The target was small ribosomal subunit protein bS6 from the Parcubacteria group, or possibly one domain of it.

Target sequence: MQIYELGYLILPSLAEDRVLQAAEAIKSLVSANDGSVFAGEDPIKIDLAYTMSKTVGASKYVVNEAYIGWVKFELEPEKLGGVKVGVEKMNEVLRFLLIKAPKETSFTFTQSMKKALEVAEESSSPEAGVEEKVAVE

Starting antibody Fv, numbered sequentially along each chain: VH: QVQLVQSGAEVKKPGASVKVSCKASGYTFTSYDINWMRQAPGQGLEWMGWINPYLLISKYADKFQGRVTFTLDTSISTAYMELSRLRSDDTAVYYCARFTFSLNSFDYWGQGTLVTVSS VL: DVVMTQSPLSLPVTLGQPASISCRSSQSLDREYREAYLHWYLQKPGQSPQLLIYKVSNRFSGVPDRFSGSGSGTDFTLKISRVEAEDVGVYYCMQTLYSPYTFGQGTKLEIK

Here is the predicted structure of the unmutated complex.
Amino acid sequence: MQIYELGYLILPSLAEDRVLQAAEAIKSLVSANDGSVFAGEDPIKIDLAYTMSKTVGASKYVVNEAYIGWVKFELEPEKLGGVKVGVEKMNEVLRFLLIKAPKETSFTFTQSMKKALEVAEESSSPEAGVEEKVAVE
Amino acid sequence: QVQLVQSGAEVKKPGASVKVSCKASGYTFTSYDINWMRQAPGQGLEWMGWINPYLLISKYADKFQGRVTFTLDTSISTAYMELSRLRSDDTAVYYCARFTFSLNSFDYWGQGTLVTVSS
Amino acid sequence: DVVMTQSPLSLPVTLGQPASISCRSSQSLDREYREAYLHWYLQKPGQSPQLLIYKVSNRFSGVPDRFSGSGSGTDFTLKISRVEAEDVGVYYCMQTLYSPYTFGQGTKLEIK
């Protein structure tokens, strides 16, 4: 088992009860891959440093705010792909970042996760994998 | 108050199927996994699997894979368990329960549904 | 599968006396820096199971403080400091760390 962190942004247009449903569903997705969530924060609405967009079918969402949340979990490395694919299928998720976390369970401050998610908007290399986003703390 | 109410007792013949319902109230149905357990007469509890009502993803215990299907109707906050190709050792009380991640366990259970399989 | 073994399977107790139930898992339930996912349920006669203790030692809402849980690794214990008539039933331990989730075979507590 390794420790991972999943930070995520949810579209701001969702009703708050649907935001909670999405947050809980992400935890269930971890469990579906035989992982175990042990820490996190439920989503809160934040302003983004710049405009982000997402296309869902024929609709394009252009937003300058989002709901930000995060979870820490234990998971076997070979099961991480199932979590990644599952979150990619969630239309309400504007962006996410899945990184290998330190074994110490220190709380991740929301602003640190926000900054990491905003940097991930820039082009990324697929070969860089989960290790390139190691927390700077 | 959280409540899970299950359908009534069933008597089935070997080879048939049974579908047990579990109607939830008092909470947001789509925010929690529903787990299914069974208890043969005079025996202990056995976990069958779970369904997430939002993503519609399920996990089945290997023993039941291929014979059990979890479904749901979110418009009436109801989960279903269907067990096919019944045999006499499937005679049991079947329970639904709500899973809560903060507890990592089942906080509320249905009242149980007796399914009797006999010729 | 993780096998959960309880002892004793039958536990006659005099009202007001303490009771202790052991649960052993076939493999360690230890988690690095976190409580094990080991839980205790009570099934009163004619009723469905109800949660007593979650994550080794945490009492669920409404559970009297005469119930306590402890343990680590493969060995876990439920204690009742003073047994009352309403405590009659079958006690189950359960683990939710490994799929499939598994229960102990149960301990029937009776008043003698």
């Amino acid at each position: 088992m390794q420790i991972y962190e999943l930070g995520y942004l949810i579209l701001p247009s969702l009703a708050e009860d649907r935001v909670l449903q999405a947050a809980e569903a992400i935890k269930s997705l971890v469990s579906a891959n035989d992982g175990s969530v042990f820490a996190g924060e439920d989503p809160i609405k934040i302003d983004l440093a710049y405009t982000m967009s997402k296309t869902v079918g024929a609709s394009k969402y252009v937003v300058n705010e989002a709901y930000i949340g995060w979870v820490k979990f234990e998971l076997e490395p070979e099961k991480l792909g199932g979590v990644k694919v599952g979150v990619e299928k969630m239309n309400e998720v504007l962006r996410f970042l899945l990184i290998k976390a330190p074994k110490e369970t220190s709380f991740t401050f929301t602003q640190s996760m926000k900054k990491a998610l905003e940097v991930a908007e820039e082009s990324s290399s697929p070969e860089a994998g989960v290790e390139e986003k190691v927390a700077v703390e | 108050q959280v409540q899970l109410v299950q359908s009534g007792a069933e008597v089935k013949k070997p080879g048939a199927s049974v579908k047990v319902s579990c109607k939830a109230s008092g909470y947001t149905f789509t925010s929690y996994d529903i787990n299914w357990m069974r208890q043969a007469p005079g025996q202990g509890l056995e976990w069958m699997g779970w369904i997430n009502p939002y993503l519609l993803i399920s996990k089945y215990a290997d023993k039941f894979q291929g014979r059990v299907t979890f479904t749901l109707d979110t418009s009436i906050s109801t989960a279903y368990m269907e067990l096919s190709r019944l045999r006499s050792d499937d005679t049991a009380v079947y329970y639904c329960a709500r899973f809560t991640f903060s507890l990592n366990s089942f906080d509320y259970w249905g009242q149980g549904t007796l399914v009797t399989v006999s010729s | 599968d993780v096998v959960m073994t309880q002892s004793p399977l039958s536990l006659p107790v005099t009202l007001g006396q303490p009771a202790s139930i052991s649960c052993r898992s076939s493999q360690s339930l230890d988690r690095e820096y976190r409580e094990a996912y080991l839980h205790w349920y009570l099934q009163k006669p004619g009723q469905s199971p109800q949660l007593l203790i979650y994550k080794v030692s945490n009492r669920f809402s409404g559970v009297p403080d005469r119930f306590s849980g402890s343990g680590s690794g493969t060995d876990f214990t439920l204690k009742i400091s003073r047994v009352e008539a309403e405590d009659v039933g079958v006690y189950y331990c359960m683990q939710t760390l490994y799929s499939p989730y598994t229960f102990g075979q149960g301990t029937k507590l009776e008043i003698k």

All structures and effects on binding came from computational prediction, and none was measured.

The first mutant, light R31→G/R34→Y, replaced two CDR-L1 arginines that formed salt bridges with target E74; light R34 also lay against target F38. With these substitutions, predicted affinity fell, and the starting design remained the incumbent. No reliable pose emerged, although the loss of charge pairing was a plausible cause.

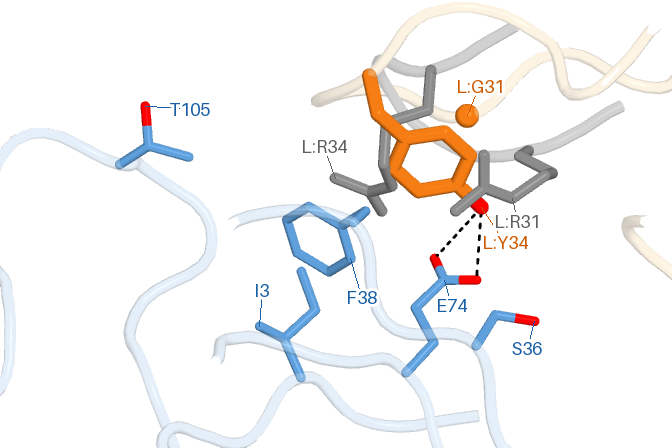
Light R31→G/R34→Y near target F38 and E74, with old side chains gray, new ones orange and target residues blue. In every panel, a dashed line is a polar contact in that particular model; some don't hold up in repeat predictions, and the text doesn't count them.

Heavy Y54→F/light R31→K altered that first arginine and a CDR-H2 tyrosine that contacted target Q21, A22 and A25 and hydrogen-bonded to E92. Computed affinity relative to the incumbent dropped sharply. The complex could not be placed confidently; since ring and charge were both retained, the tyrosine hydroxyl or arginine's geometry may have mattered.

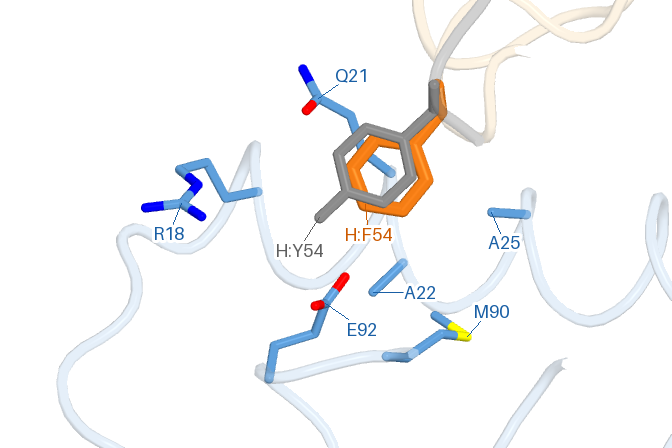
Heavy Y54→F, laid onto the earlier pose, beside target Q21, A25 and E92.

Heavy S58→T/light E32→P changed a CDR-H2 serine without steady contacts and a glutamate paired with target K103. On this prediction, the pair would make binding much stronger, and it was carried forward. The threonine made no steady contact either, while the proline grazed target F38 and E74, and neighbouring light Y33 gained packing against target I3 and F38. Proline may have favourably constrained the loop, but its effect was not isolated.

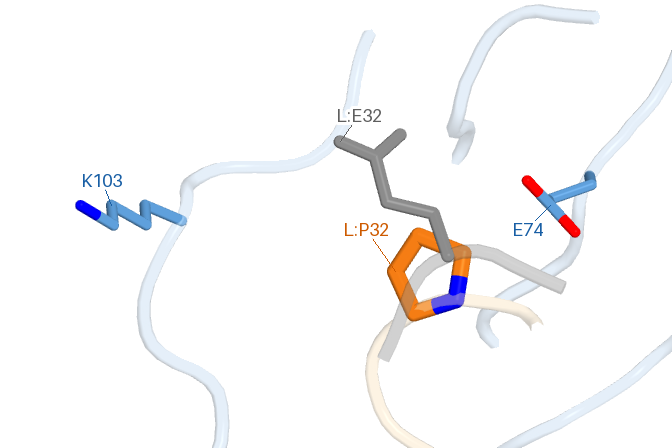
Light E32→P with target E74 and K103.

In light R34→Y/L97→N, the arginine had engaged target S36, F38 and E74, and the CDR-L3 leucine had brushed S36. The modelled strength of binding shrank greatly. Tyrosine kept only the F38 contact and asparagine remained marginal, suggesting that the lost salt bridge to E74 and hydrogen bond to S36 were costly.

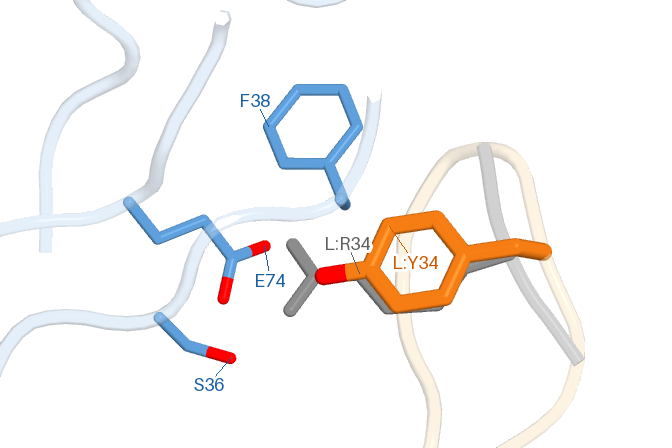
Light R34→Y with target S36, F38 and E74.

Heavy Y54→F/light R31→N removed the hydroxyl bonded to target E92 and the charge paired with target E74. With these substitutions, predicted affinity fell steeply. No trustworthy pose was obtained, and either polar loss could have been responsible.

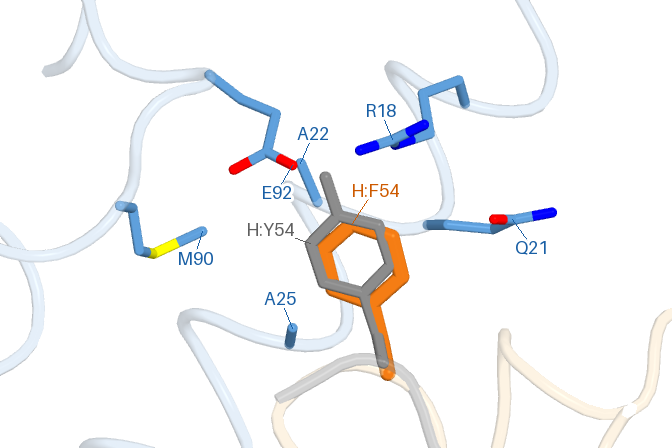
Heavy Y54→F among target Q21, A22, A25 and E92.

Heavy L56→V/S102→K involved CDR-H2 and CDR-H3 positions that lacked persistent contact with the target. Computed affinity rose, and this mutant became the incumbent. Neither new residue engaged the target steadily, so the contacts did not explain the gain.

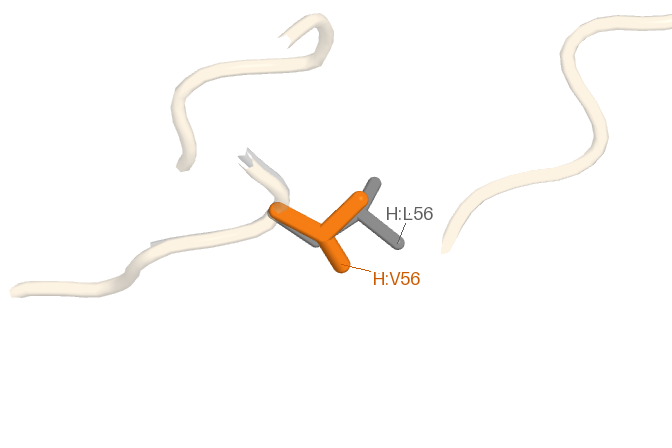
Heavy L56→V, with no target residue near enough to be drawn.

Heavy F101→Y/light R31→G modified a CDR-H3 ring resting on target K27 and S28 and removed an arginine bridged to target E74. On this prediction, the substitutions would weaken binding. Tyrosine kept the packing and added a hydrogen bond to target S31, but glycine made no lasting contact, and light R34 lost its bond to target S36. The light-chain losses probably outweighed any benefit from the hydroxyl.

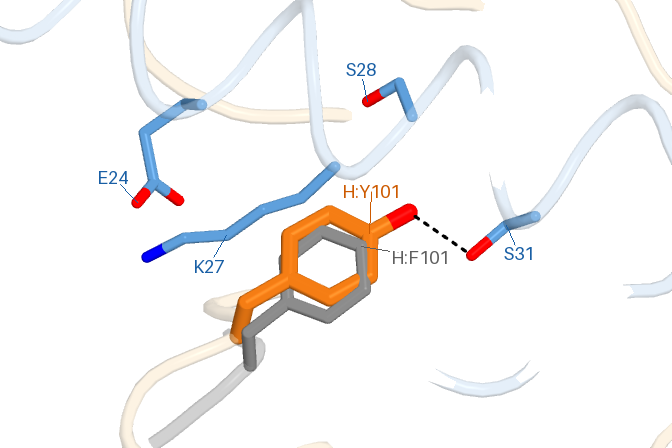
Heavy F101→Y with target K27, S28 and S31.

Heavy F101→Q/light P32→R exchanged the same ring and the proline, which lay at the fringe of target E74. The expected strength of binding shrank markedly. The pose was uncertain, leaving lost aromatic packing and a less constrained CDR-L1 as possible explanations.

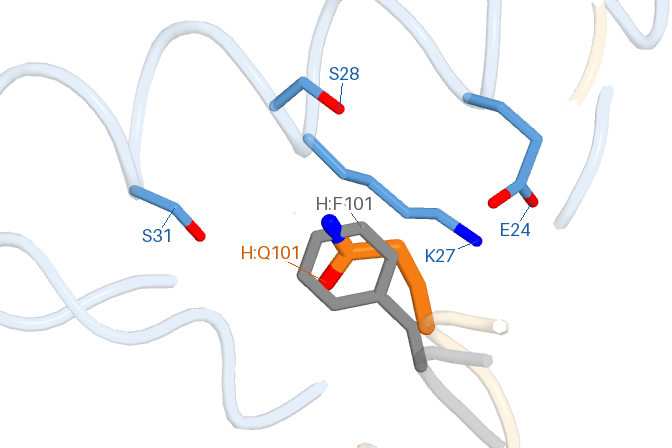
Heavy F101→Q with target E24, K27, S28 and S31.

Heavy W50→I/I57→V reduced two CDR-H2 side chains on the target helix, where tryptophan had covered S28, S31 and A32, and isoleucine S28 and L29. With the smaller residues, predicted affinity fell substantially. Valine still packed there, even reaching target A32, but heavy I50 had no stable contact; the pose moved, and light R31 lost its salt bridge. The broad indole had probably helped to seat the antibody.

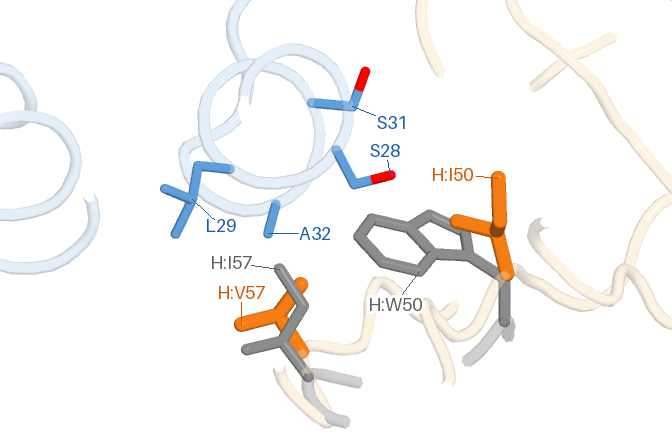
Heavy W50→I/I57→V with target S28, L29, S31 and A32.

Heavy T30→L/S31→I replaced a CDR-H1 threonine hydrogen-bonded to target Q21 and a serine that skimmed target Q21 and E24. Modelled affinity relative to the incumbent rose, and both substitutions were retained. Leucine lay against target Q21, and isoleucine against D17, L20 and Q21. In a shifted pose, heavy T28 hydrogen-bonded to target D17, while heavy Y32 and the heavy F101 backbone engaged target E24. Wider coverage of the helix apparently outweighed lost packing on target A22 and M90 and the broken salt bridge of light R31.

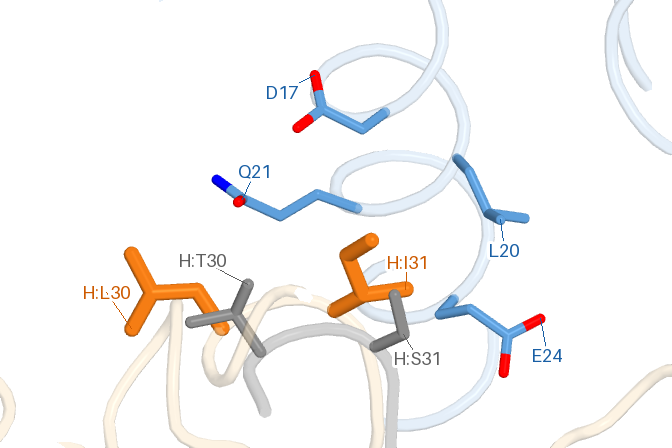
Heavy T30→L/S31→I with target D17, L20, Q21 and E24.

In heavy Y54→D/L55→F, both original residues had touched target A25, with the tyrosine also engaging Q21 and E92. On this prediction, the change would make binding far weaker. No dependable pose resulted. Aspartate may have been repelled by target E92, or phenylalanine may have crowded the helix.

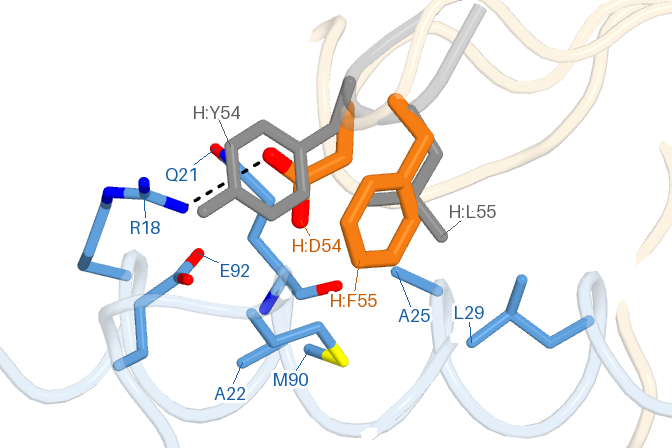
Heavy Y54→D/L55→F near target Q21, A25, M90 and E92.

Heavy T100→I/light Y33→N altered residues that only just reached target E24 and E104, respectively. The computed strength of binding persisted at about its previous level, and the incumbent was kept. Neither replacement held a contact. Heavy I31 met target E24 as heavy F101 released it, and light R31 traded its bond to the target F38 backbone for the E74 salt bridge, exchanges that may have cancelled out.

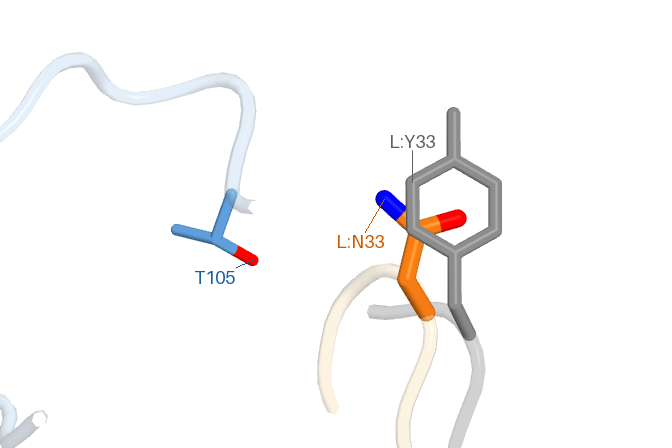
Light Y33→N near target T105, with the old binder laid onto the new pose.

Heavy D33→L/light L97→H replaced an aspartate hydrogen-bonded to target S28 and a leucine whose backbone bonded to target S36. With these substitutions, predicted affinity stayed roughly where it was, and neither was adopted. Both bonds gave way to glancing contacts, while heavy L55 gained packing on target L29. The bonds were perhaps worth little, or the packing compensated for them.

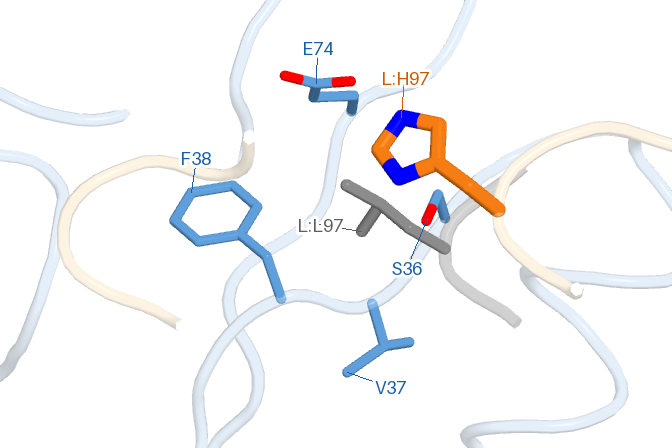
Light L97→H with target S36, V37, F38 and E74.

In light R34→Y/Y37→R, the arginine had by now rested on target A39, and the tyrosine had lightly touched the target strand from V37 to A39. Expected affinity stayed about level, so the incumbent stood. The new tyrosine met target F38 and hydrogen-bonded to E74, and the new arginine bonded to target S36 and the V37 backbone. These gains may have been offset as heavy Y54 left target A25 and heavy F101 left target E24.

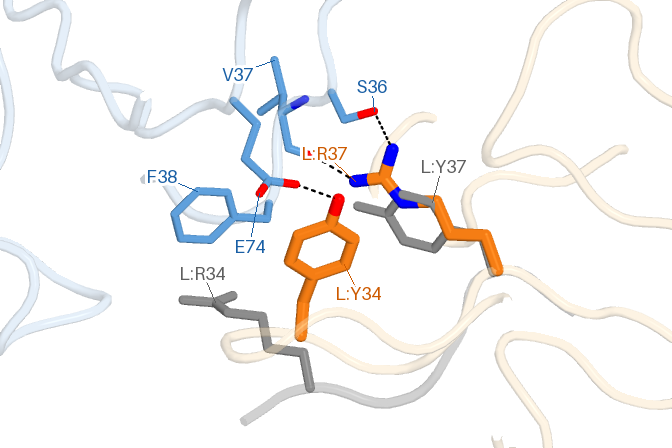
Light R34→Y/Y37→R with target S36, V37, F38 and E74, the old binder superposed on the new pose.

Light R31→S/R34→G removed both arginines, the first packed against target F38 and bonded to its backbone, the second lying on A39. On this prediction, binding would be little different, and the incumbent was unchanged. Glycine had no steady partner, but serine still met target F38, joined by light Y33. Neither arginine was bridged to target E74 in the incumbent, which may explain why their removal was now tolerated.

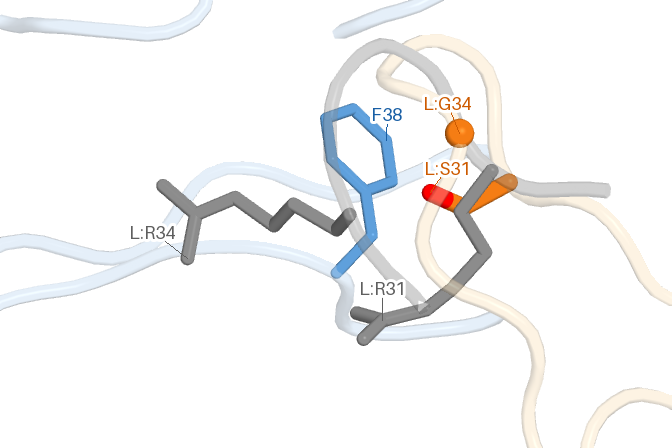
Light R31→S/R34→G beside target F38, with the old binder overlaid on the new pose.

The best design overall, predicted to bind far more strongly than the start, carried heavy T30→L/S31→I/L56→V/S58→T/S102→K and light E32→P.

Its sequence was: VH: QVQLVQSGAEVKKPGASVKVSCKASGYTFLIYDINWMRQAPGQGLEWMGWINPYLVITKYADKFQGRVTFTLDTSISTAYMELSRLRSDDTAVYYCARFTFKLNSFDYWGQGTLVTVSS VL: DVVMTQSPLSLPVTLGQPASISCRSSQSLDRPYREAYLHWYLQKPGQSPQLLIYKVSNRFSGVPDRFSGSGSGTDFTLKISRVEAEDVGVYYCMQTLYSPYTFGQGTKLEIK

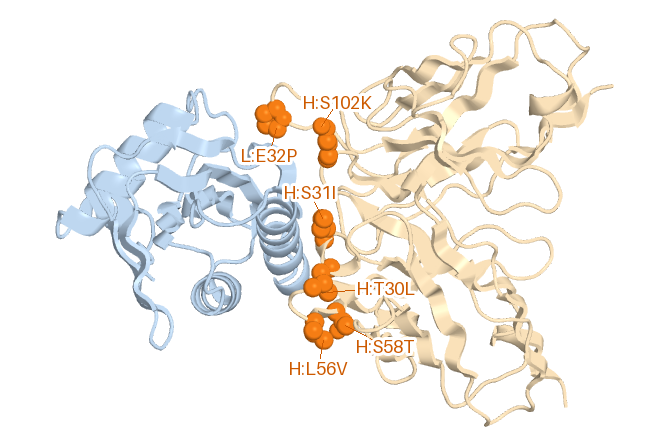
The final complex, with the target pale blue, the binder pale orange and side chains differing from the start as orange spheres.

Overall, the predictions favoured broad nonpolar coverage of the target's helical surface from D17 to A32. This came from aliphatic side chains at heavy 30, 31, 55 and 57 and aromatic ones at heavy 50, 54 and 101, with heavy Y54 also hydrogen-bonding to target E92. Heavy K59 paired with target D34 but was never varied. Beside the target strand around F38, the favoured designs had proline at light 32.

The changes to avoid were shrinking the heavy-chain aromatics, replacing heavy Y54, and removing light R31 or R34 while they formed salt bridges with target E74. Once heavy CDR-H1 covered more of the helix, several light-chain positions tolerated other residues. Because every mutant combined two substitutions, these preferences for individual positions remained inferences.